# A nanobody interface with 2-isopropylmalate synthase

The target was 2-isopropylmalate synthase from Bacillota, possibly a single domain of it.

Target sequence: MEITNYIYANYKHVTLDELSEKFFLSKPYLSKYIKEKSGMTFGDILKNVRMKKACTMLREGNATVESIAETVGYQNVEHFNRIFKKMYQVTPVQFRNQK

Starting nanobody, numbered sequentially rather than by an antibody scheme: QVQLVETGGGLVQPGGSLRLSCTASGFLFDLFAMNWVRQAPGKGLEWLSGIGIVPGFTYYADSVKGRFTISRDNAKNTLYLQMNSLQPDDTAVYFCAKSRPGFPGRRFGLKTIDYWGQGTQVTVSS

Structure prediction before any mutation:
Amino acid sequence: MEITNYIYANYKHVTLDELSEKFFLSKPYLSKYIKEKSGMTFGDILKNVRMKKACTMLREGNATVESIAETVGYQNVEHFNRIFKKMYQVTPVQFRNQK
Amino acid sequence: QVQLVETGGGLVQPGGSLRLSCTASGFLFDLFAMNWVRQAPGKGLEWLSGIGIVPGFTYYADSVKGRFTISRDNAKNTLYLQMNSLQPDDTAVYFCAKSRPGFPGRRFGLKTIDYWGQGTQVTVSS
Repeated sequence: MEITNYIYANYKHVTLDELSEKFFLSKPYLSKYIKEKSGMTFGDILKNVRMKKACTMLREGNATVESIAETVGYQNVEHFNRIFKKMYQVTPVQFRNQK
Repeated sequence: QVQLVETGGGLVQPGGSLRLSCTASGFLFDLFAMNWVRQAPGKGLEWLSGIGIVPGFTYYADSVKGRFTISRDNAKNTLYLQMNSLQPDDTAVYFCAKSRPGFPGRRFGLKTIDYWGQGTQVTVSS
């Protein structure tokens, strides 16, 4: 719960090293704990949180896809677009315009 | 481990209402689309309703549209189904179901589901 809340609040830049230092837990223990509690790796959780935030921004505003990618923690919009499409089977623009 | 526990089923008269709840644990609830599915006696599974990960993504099968309302409370890890104007052919076991990772809730169906609850019986009878 507390670890999850921290990931949600810091999703743009949080690393497993940061969690290890913050919560006084080894990285191997954290990796195992996260996988057991969520069914997902730390990296997958981070990807899903970032992508959920992007989905919200696509639907609730008019920011550009490039700006959204940067805001949720991707330096390369082309990488963001590829992951988004692989994950959701539509482009960010298509998702924004979906009913 | 993923657990989905349905409550709120029971016996109700035709025209009546019930509210089903589903408490989720073992996964990050707010990151996944959620579903209600039912199975009437001797019948196959019928997808009823889905709710996405962002507001405004709620979907219904034609058989329940206008009578049933899906909602979620991410702070409580709980999915709801408000069922109104119940009729005898709504009698079924009702399942809470989680969609697989990477599905934001724009297209629903039985094939998007990776985990199921145990179900709760709803019986509509005089």

All structures and binding effects were computed, not measured, and may be mistaken.

## Contacts across the CDR loops

The first mutant carried P104->L in CDR3, where the proline rested against target Y88. Predicted affinity fell sharply. The mutant could not be placed reliably on the target, so its contacts were unknown, but leucine may have reached too far or altered the shape of the loop.

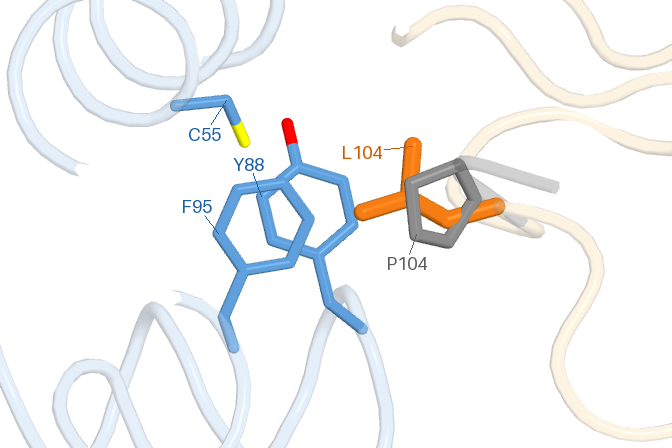
P104->L near target C55, Y88 and F95, with the old side chain in gray, the new one in orange and target residues in blue. Each close-up shows one of several predicted models, with close polar atoms joined by dashes; the description keeps to bonds found in a majority of the models.

In CDR1, D30->W replaced an aspartate that touched and hydrogen-bonded to target Y8, and that engaged target K52 through a salt bridge and a backbone hydrogen bond. The calculation strongly disfavored the substitution and gave no dependable complex. A bulky, neutral indole probably could not stand in for the small carboxylate.

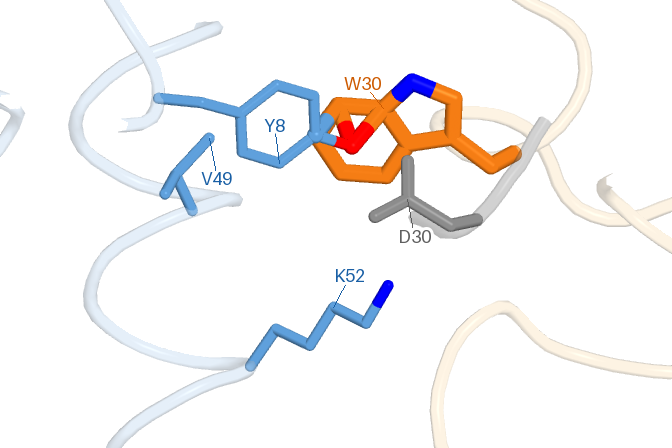
D30->W with target Y8, V49 and K52.

P55->S changed a CDR2 proline that only grazed target E60. It was predicted to be harmless, though no improvement. Serine made the same marginal contact, suggesting that little depended on this side chain. Elsewhere, binder R106 gained a hydrogen bond to target Q98, but the substitution was not kept.

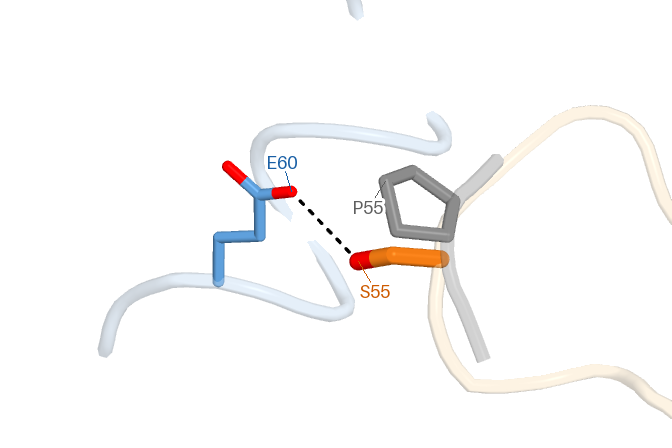
P55->S beside target E60.

P104->I put a different aliphatic residue in place of the proline against target Y88. Predicted affinity stayed about level, and proline was retained. Isoleucine preserved the Y88 contact and also reached target F95. Since its isomer leucine had fared so poorly, shape seemed to matter more than hydrophobicity alone: isoleucine, like proline, holds its bulk close to the backbone.

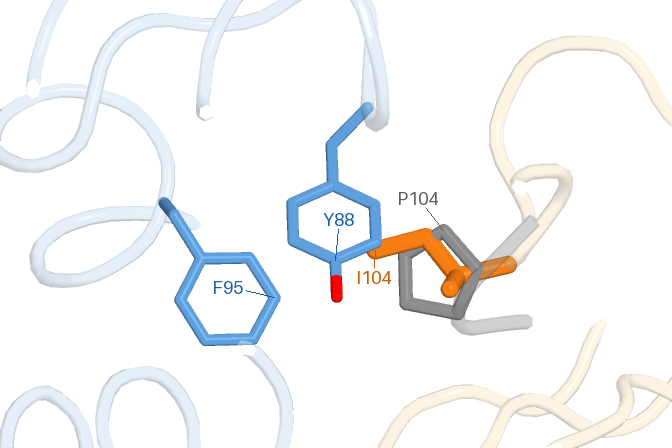
P104->I with target Y88 and F95.

L28->R introduced a charge into CDR1, where leucine lay among target T4, Y8, S38 and I45. This was predicted to diminish binding greatly. No trustworthy arrangement of the two proteins emerged. The likely difficulty was burying a guanidinium group among uncharged residues that could not compensate for its loss of water.

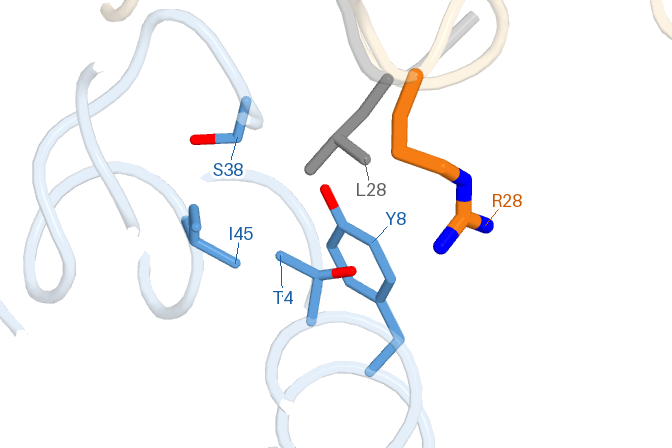
L28->R among target T4, Y8, S38 and I45.

Further along the loop, L31->N replaced a leucine in contact with target Y8, N48, V49 and K52. Predicted affinity fell steeply, and the binding geometry became uncertain. Asparagine resembles leucine in outline, but its polar amide was presumably a poor partner for the valine, the aromatic ring and the hydrocarbon stem of the lysine.

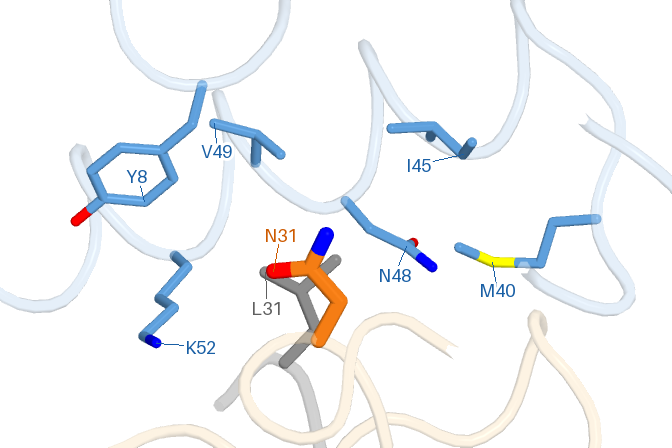
L31->N with target Y8, M40, I45, N48, V49 and K52.

P104->G removed the ring that met target Y88. The substitution was predicted to be harmful, although less so than leucine at this position. The complex could not be modelled with confidence. Glycine offers no side chain to the tyrosine and frees the backbone, and either effect could have contributed.

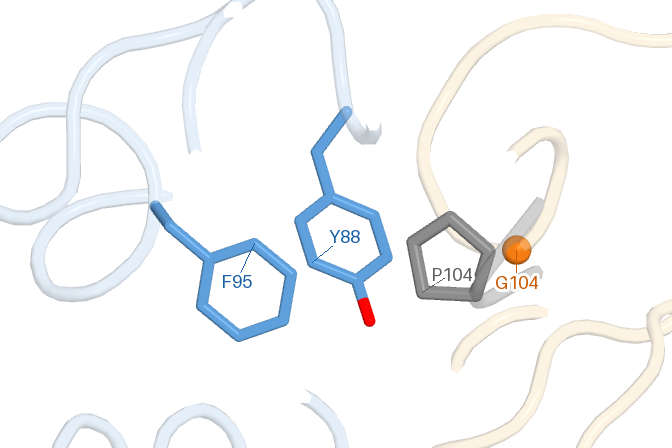
P104->G near target Y88 and F95.

## The target's F95 surface and Y8 patch

F57->L, made like the preceding mutants on the starting sequence, shortened a CDR2 residue that lay against target R59 and F95. Predicted affinity rose, and this mutant became the parent sequence, the base for subsequent substitutions. Leucine kept the F95 contact but gave up R59, while binder L28 lost touch with target T4. These losses did not explain the gain, though a smaller side chain may have fitted more easily.

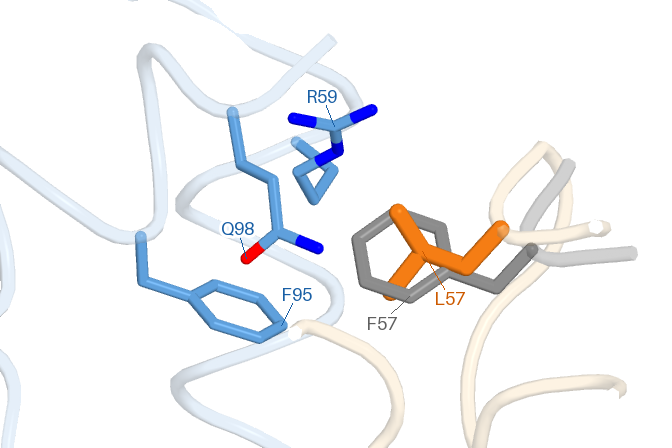
F57->L with target R59, F95 and Q98.

G105->N added a side chain to a CDR3 glycine whose backbone hydrogen-bonded to target Q98. Relative to the new parent sequence, it was predicted to be very harmful, and no credible binding mode was found. Glycine permits tight approaches and unusual backbone angles, and the loop may have needed one or both.

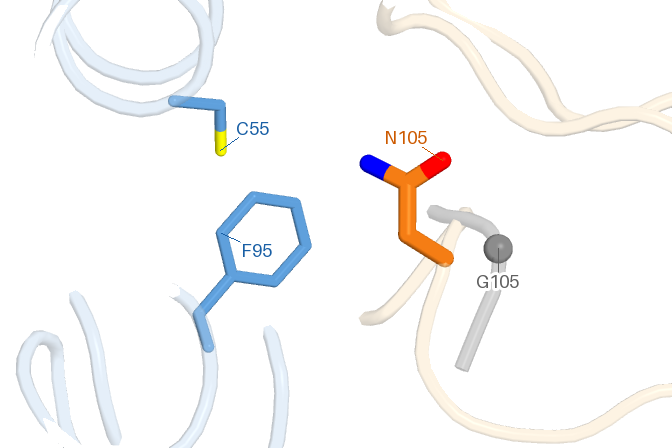
G105->N, laid onto the earlier design's pose, near target C55 and F95.

L31->F enlarged the leucine that now touched target N48, V49 and K52. It was heavily disfavored by the calculation, which left the nanobody's placement unresolved. Phenylalanine is nonpolar, so hydrophobicity was apparently not enough here. Its broad, rigid ring may not have fitted the space that leucine occupied.

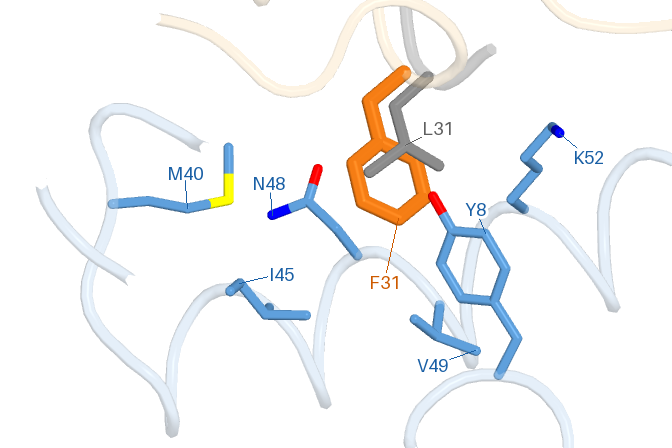
L31->F among target Y8, M40, I45, N48, V49 and K52.

With L28->S, a small hydroxyl-bearing residue replaced the leucine against target Y8, S38 and I45. A large fall in predicted affinity followed, without a reliable structure to inspect. Serine probably left the patch uncovered. Together with the arginine mutant, this pointed to a need for nonpolar bulk at position 28.

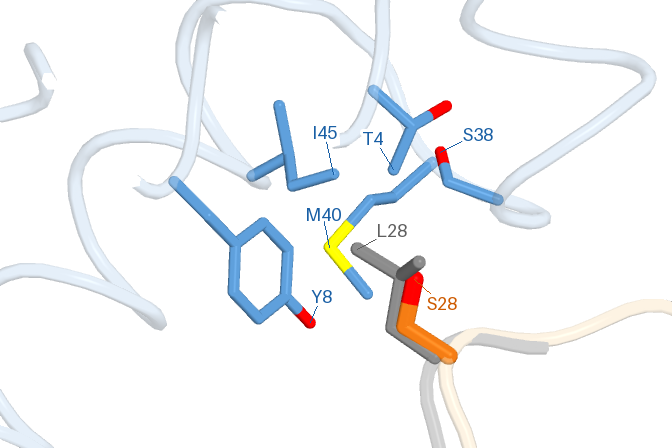
L28->S with target T4, Y8, S38, M40 and I45.

R106->W exchanged a CDR3 arginine, which lay along target V90 and Q98, for an aromatic residue. The calculation had no clear preference, and arginine stayed. Tryptophan hydrogen-bonded to the backbone of target Y88 and spread across Y88, Q89, V90, F95 and Q98. The wider footprint brought no predicted benefit, a reminder that contacts alone do not settle the energetic balance.

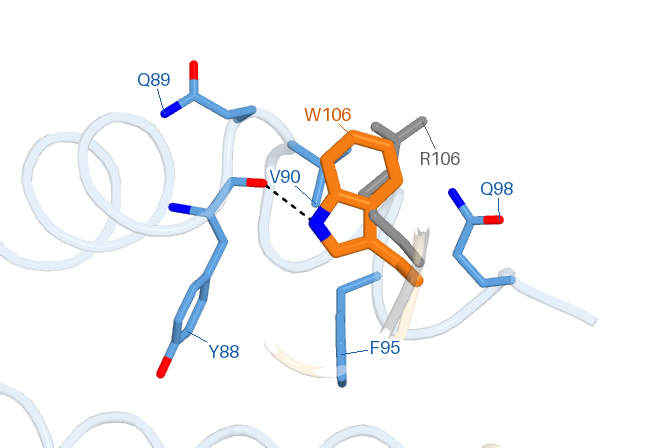
R106->W with target Y88, Q89, V90, F95 and Q98.

G105->Y placed a large ring on the glycine that bonded through its backbone to target Q98. The substitution was predicted to diminish binding, though less severely than asparagine. Tyrosine leaned on target F95, but the hydrogen bond was gone. Aromatic contact may have partly repaid the cost of disturbing the loop.

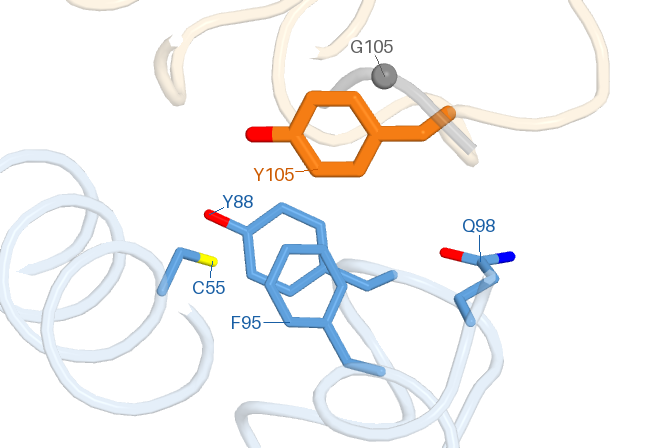
G105->Y near target C55, Y88, F95 and Q98.

L57->P altered the recently introduced leucine beside target F95. Predicted affinity fell far below that of the parent sequence, and the model gave no settled orientation. Unlike phenylalanine and leucine, proline lacks a backbone amide hydrogen and restricts the chain, so it may have distorted CDR2 as well as shortening its reach.

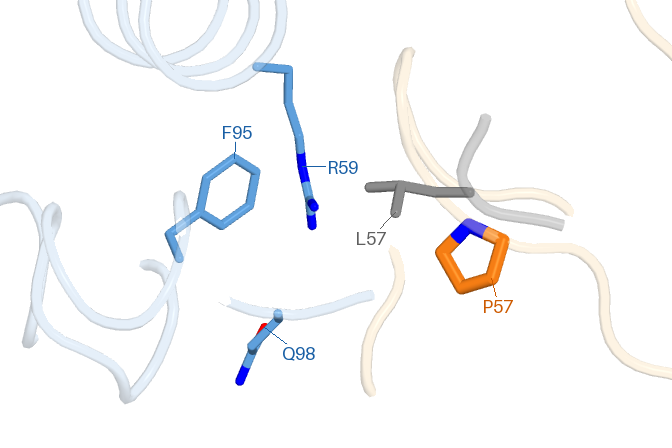
L57->P with target R59, F95 and Q98.

G105->K brought a long, charged side chain to the glycine that hydrogen-bonded to target Q98. This was strongly disfavored by the calculation, and no contacts could be assigned with confidence. Polar, aromatic and charged replacements had all fared worse, which suggested that the absence of a side chain was what mattered.

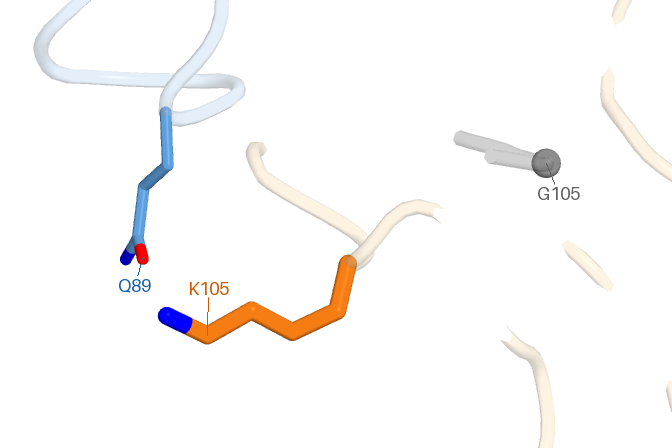
G105->K, superimposed on the earlier design's pose, beside target Q89.

## CDR1 against the target's helices

L31->M substituted an unbranched residue of similar size for the leucine touching target N48, V49 and K52. Even this conservative change was predicted to be very harmful, leaving the bound arrangement in doubt. Alongside asparagine and phenylalanine, it implied that the site selected for leucine's particular combination of branched shape and nonpolar surface.

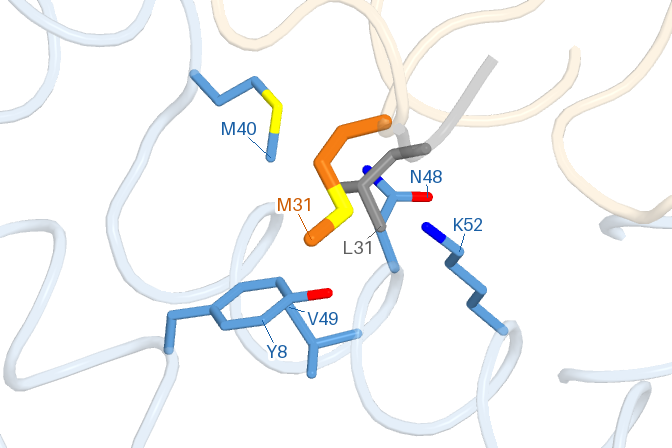
L31->M among target Y8, M40, N48, V49 and K52.

At the adjacent binder position, F32->L replaced a ring that rested on target M40. The substitution was predicted to boost binding and joined F57->L in the parent sequence. Leucine still met M40. Binder L28 regained target T4, reached M40 and formed a backbone-to-backbone hydrogen bond with target S38. Meanwhile, binder D30 lost its packing against Y8 and its salt bridge to K52, and binder L31 also parted from K52. The smaller residue seemed to let CDR1 reseat itself, with gains that outweighed these losses.

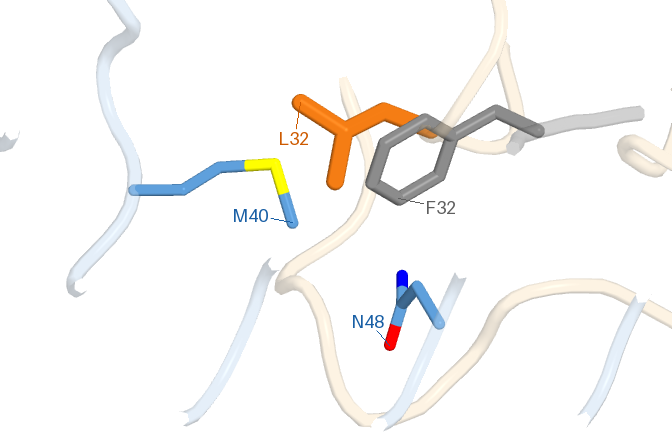
F32->L with target M40 and N48.

D30->G removed the aspartate side chain, whose remaining interaction was the hydrogen bond to target Y8. Predicted affinity fell markedly, and no convincing complex was obtained. Because the salt bridge was already absent, aspartate's value probably lay in that hydrogen bond or in shaping the loop, roles that neither glycine nor tryptophan appeared to fill.

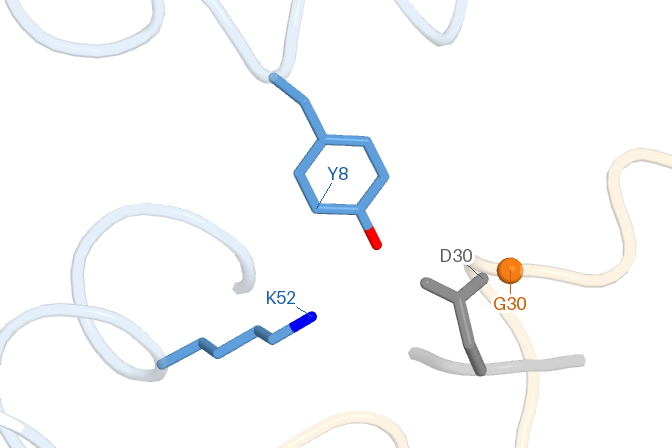
D30->G near target Y8 and K52.

## CDR3 against the target's Y88 to V90 segment

R106->W was made again, now in the parent sequence containing L32. Here arginine touched target Y88 and V90 and hydrogen-bonded to Q98 and the backbone of Y88. This time the substitution was predicted to be harmful and was again set aside. Tryptophan contacted target Y88, F95 and Q98 but made neither hydrogen bond. Binder R107 also lost a backbone hydrogen bond to target Q89, binder L28 left target Y8, and binder L31 gained target I45. The previously neutral exchange probably cost more because arginine now had polar interactions to lose.

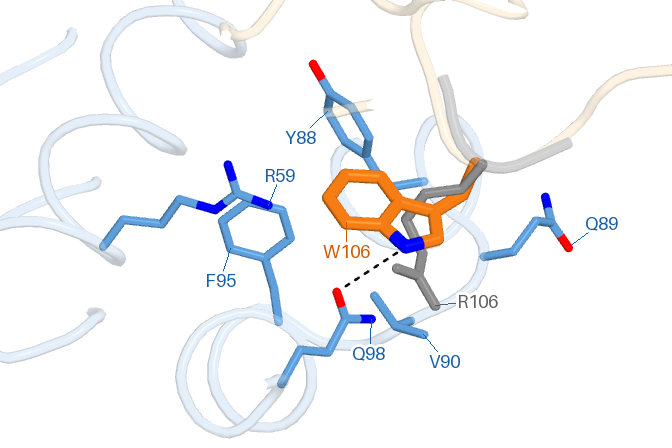
R106->W with target R59, Y88, Q89, V90, F95 and Q98.

## The interface as a whole

The best design combined F57->L and F32->L. The calculation favored it greatly over the starting nanobody, although its interface was modelled with only moderate confidence.

Final sequence: QVQLVETGGGLVQPGGSLRLSCTASGFLFDLLAMNWVRQAPGKGLEWLSGIGIVPGLTYYADSVKGRFTISRDNAKNTLYLQMNSLQPDDTAVYFCAKSRPGFPGRRFGLKTIDYWGQGTQVTVSS

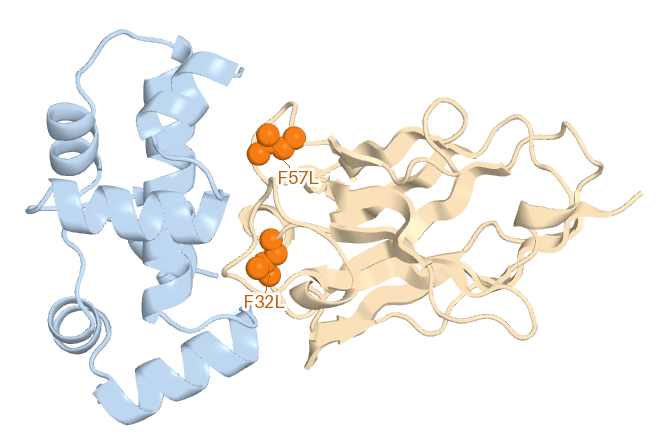
The final complex, with the target in pale blue, the binder in pale orange and the substituted side chains, L32 and L57, as orange spheres.

The predictions favored a binder that covered the target surface around Y8, M40, I45 and V49 with CDR1 leucines. L28 appeared to supply essential nonpolar bulk, L31 a closely matched shape, and D30 a hydrogen bond to target Y8. Leucine was preferred to phenylalanine at binder position 32, against target M40, and at position 57, which met target F95 at first and Y88 in the final model.

In CDR3, the predictions favored proline or isoleucine at 104 against target Y88, glycine at 105, and arginine at 106 to hydrogen-bond with Q98 and the Y88 backbone. They argued against polar or charged replacements for L28, each tested replacement for D30 and L31, proline at 57, leucine or glycine at 104, and added side chains at 105. The predicted gains came from trimming aromatic residues to leucine, whereas none of the newly introduced aromatic rings helped.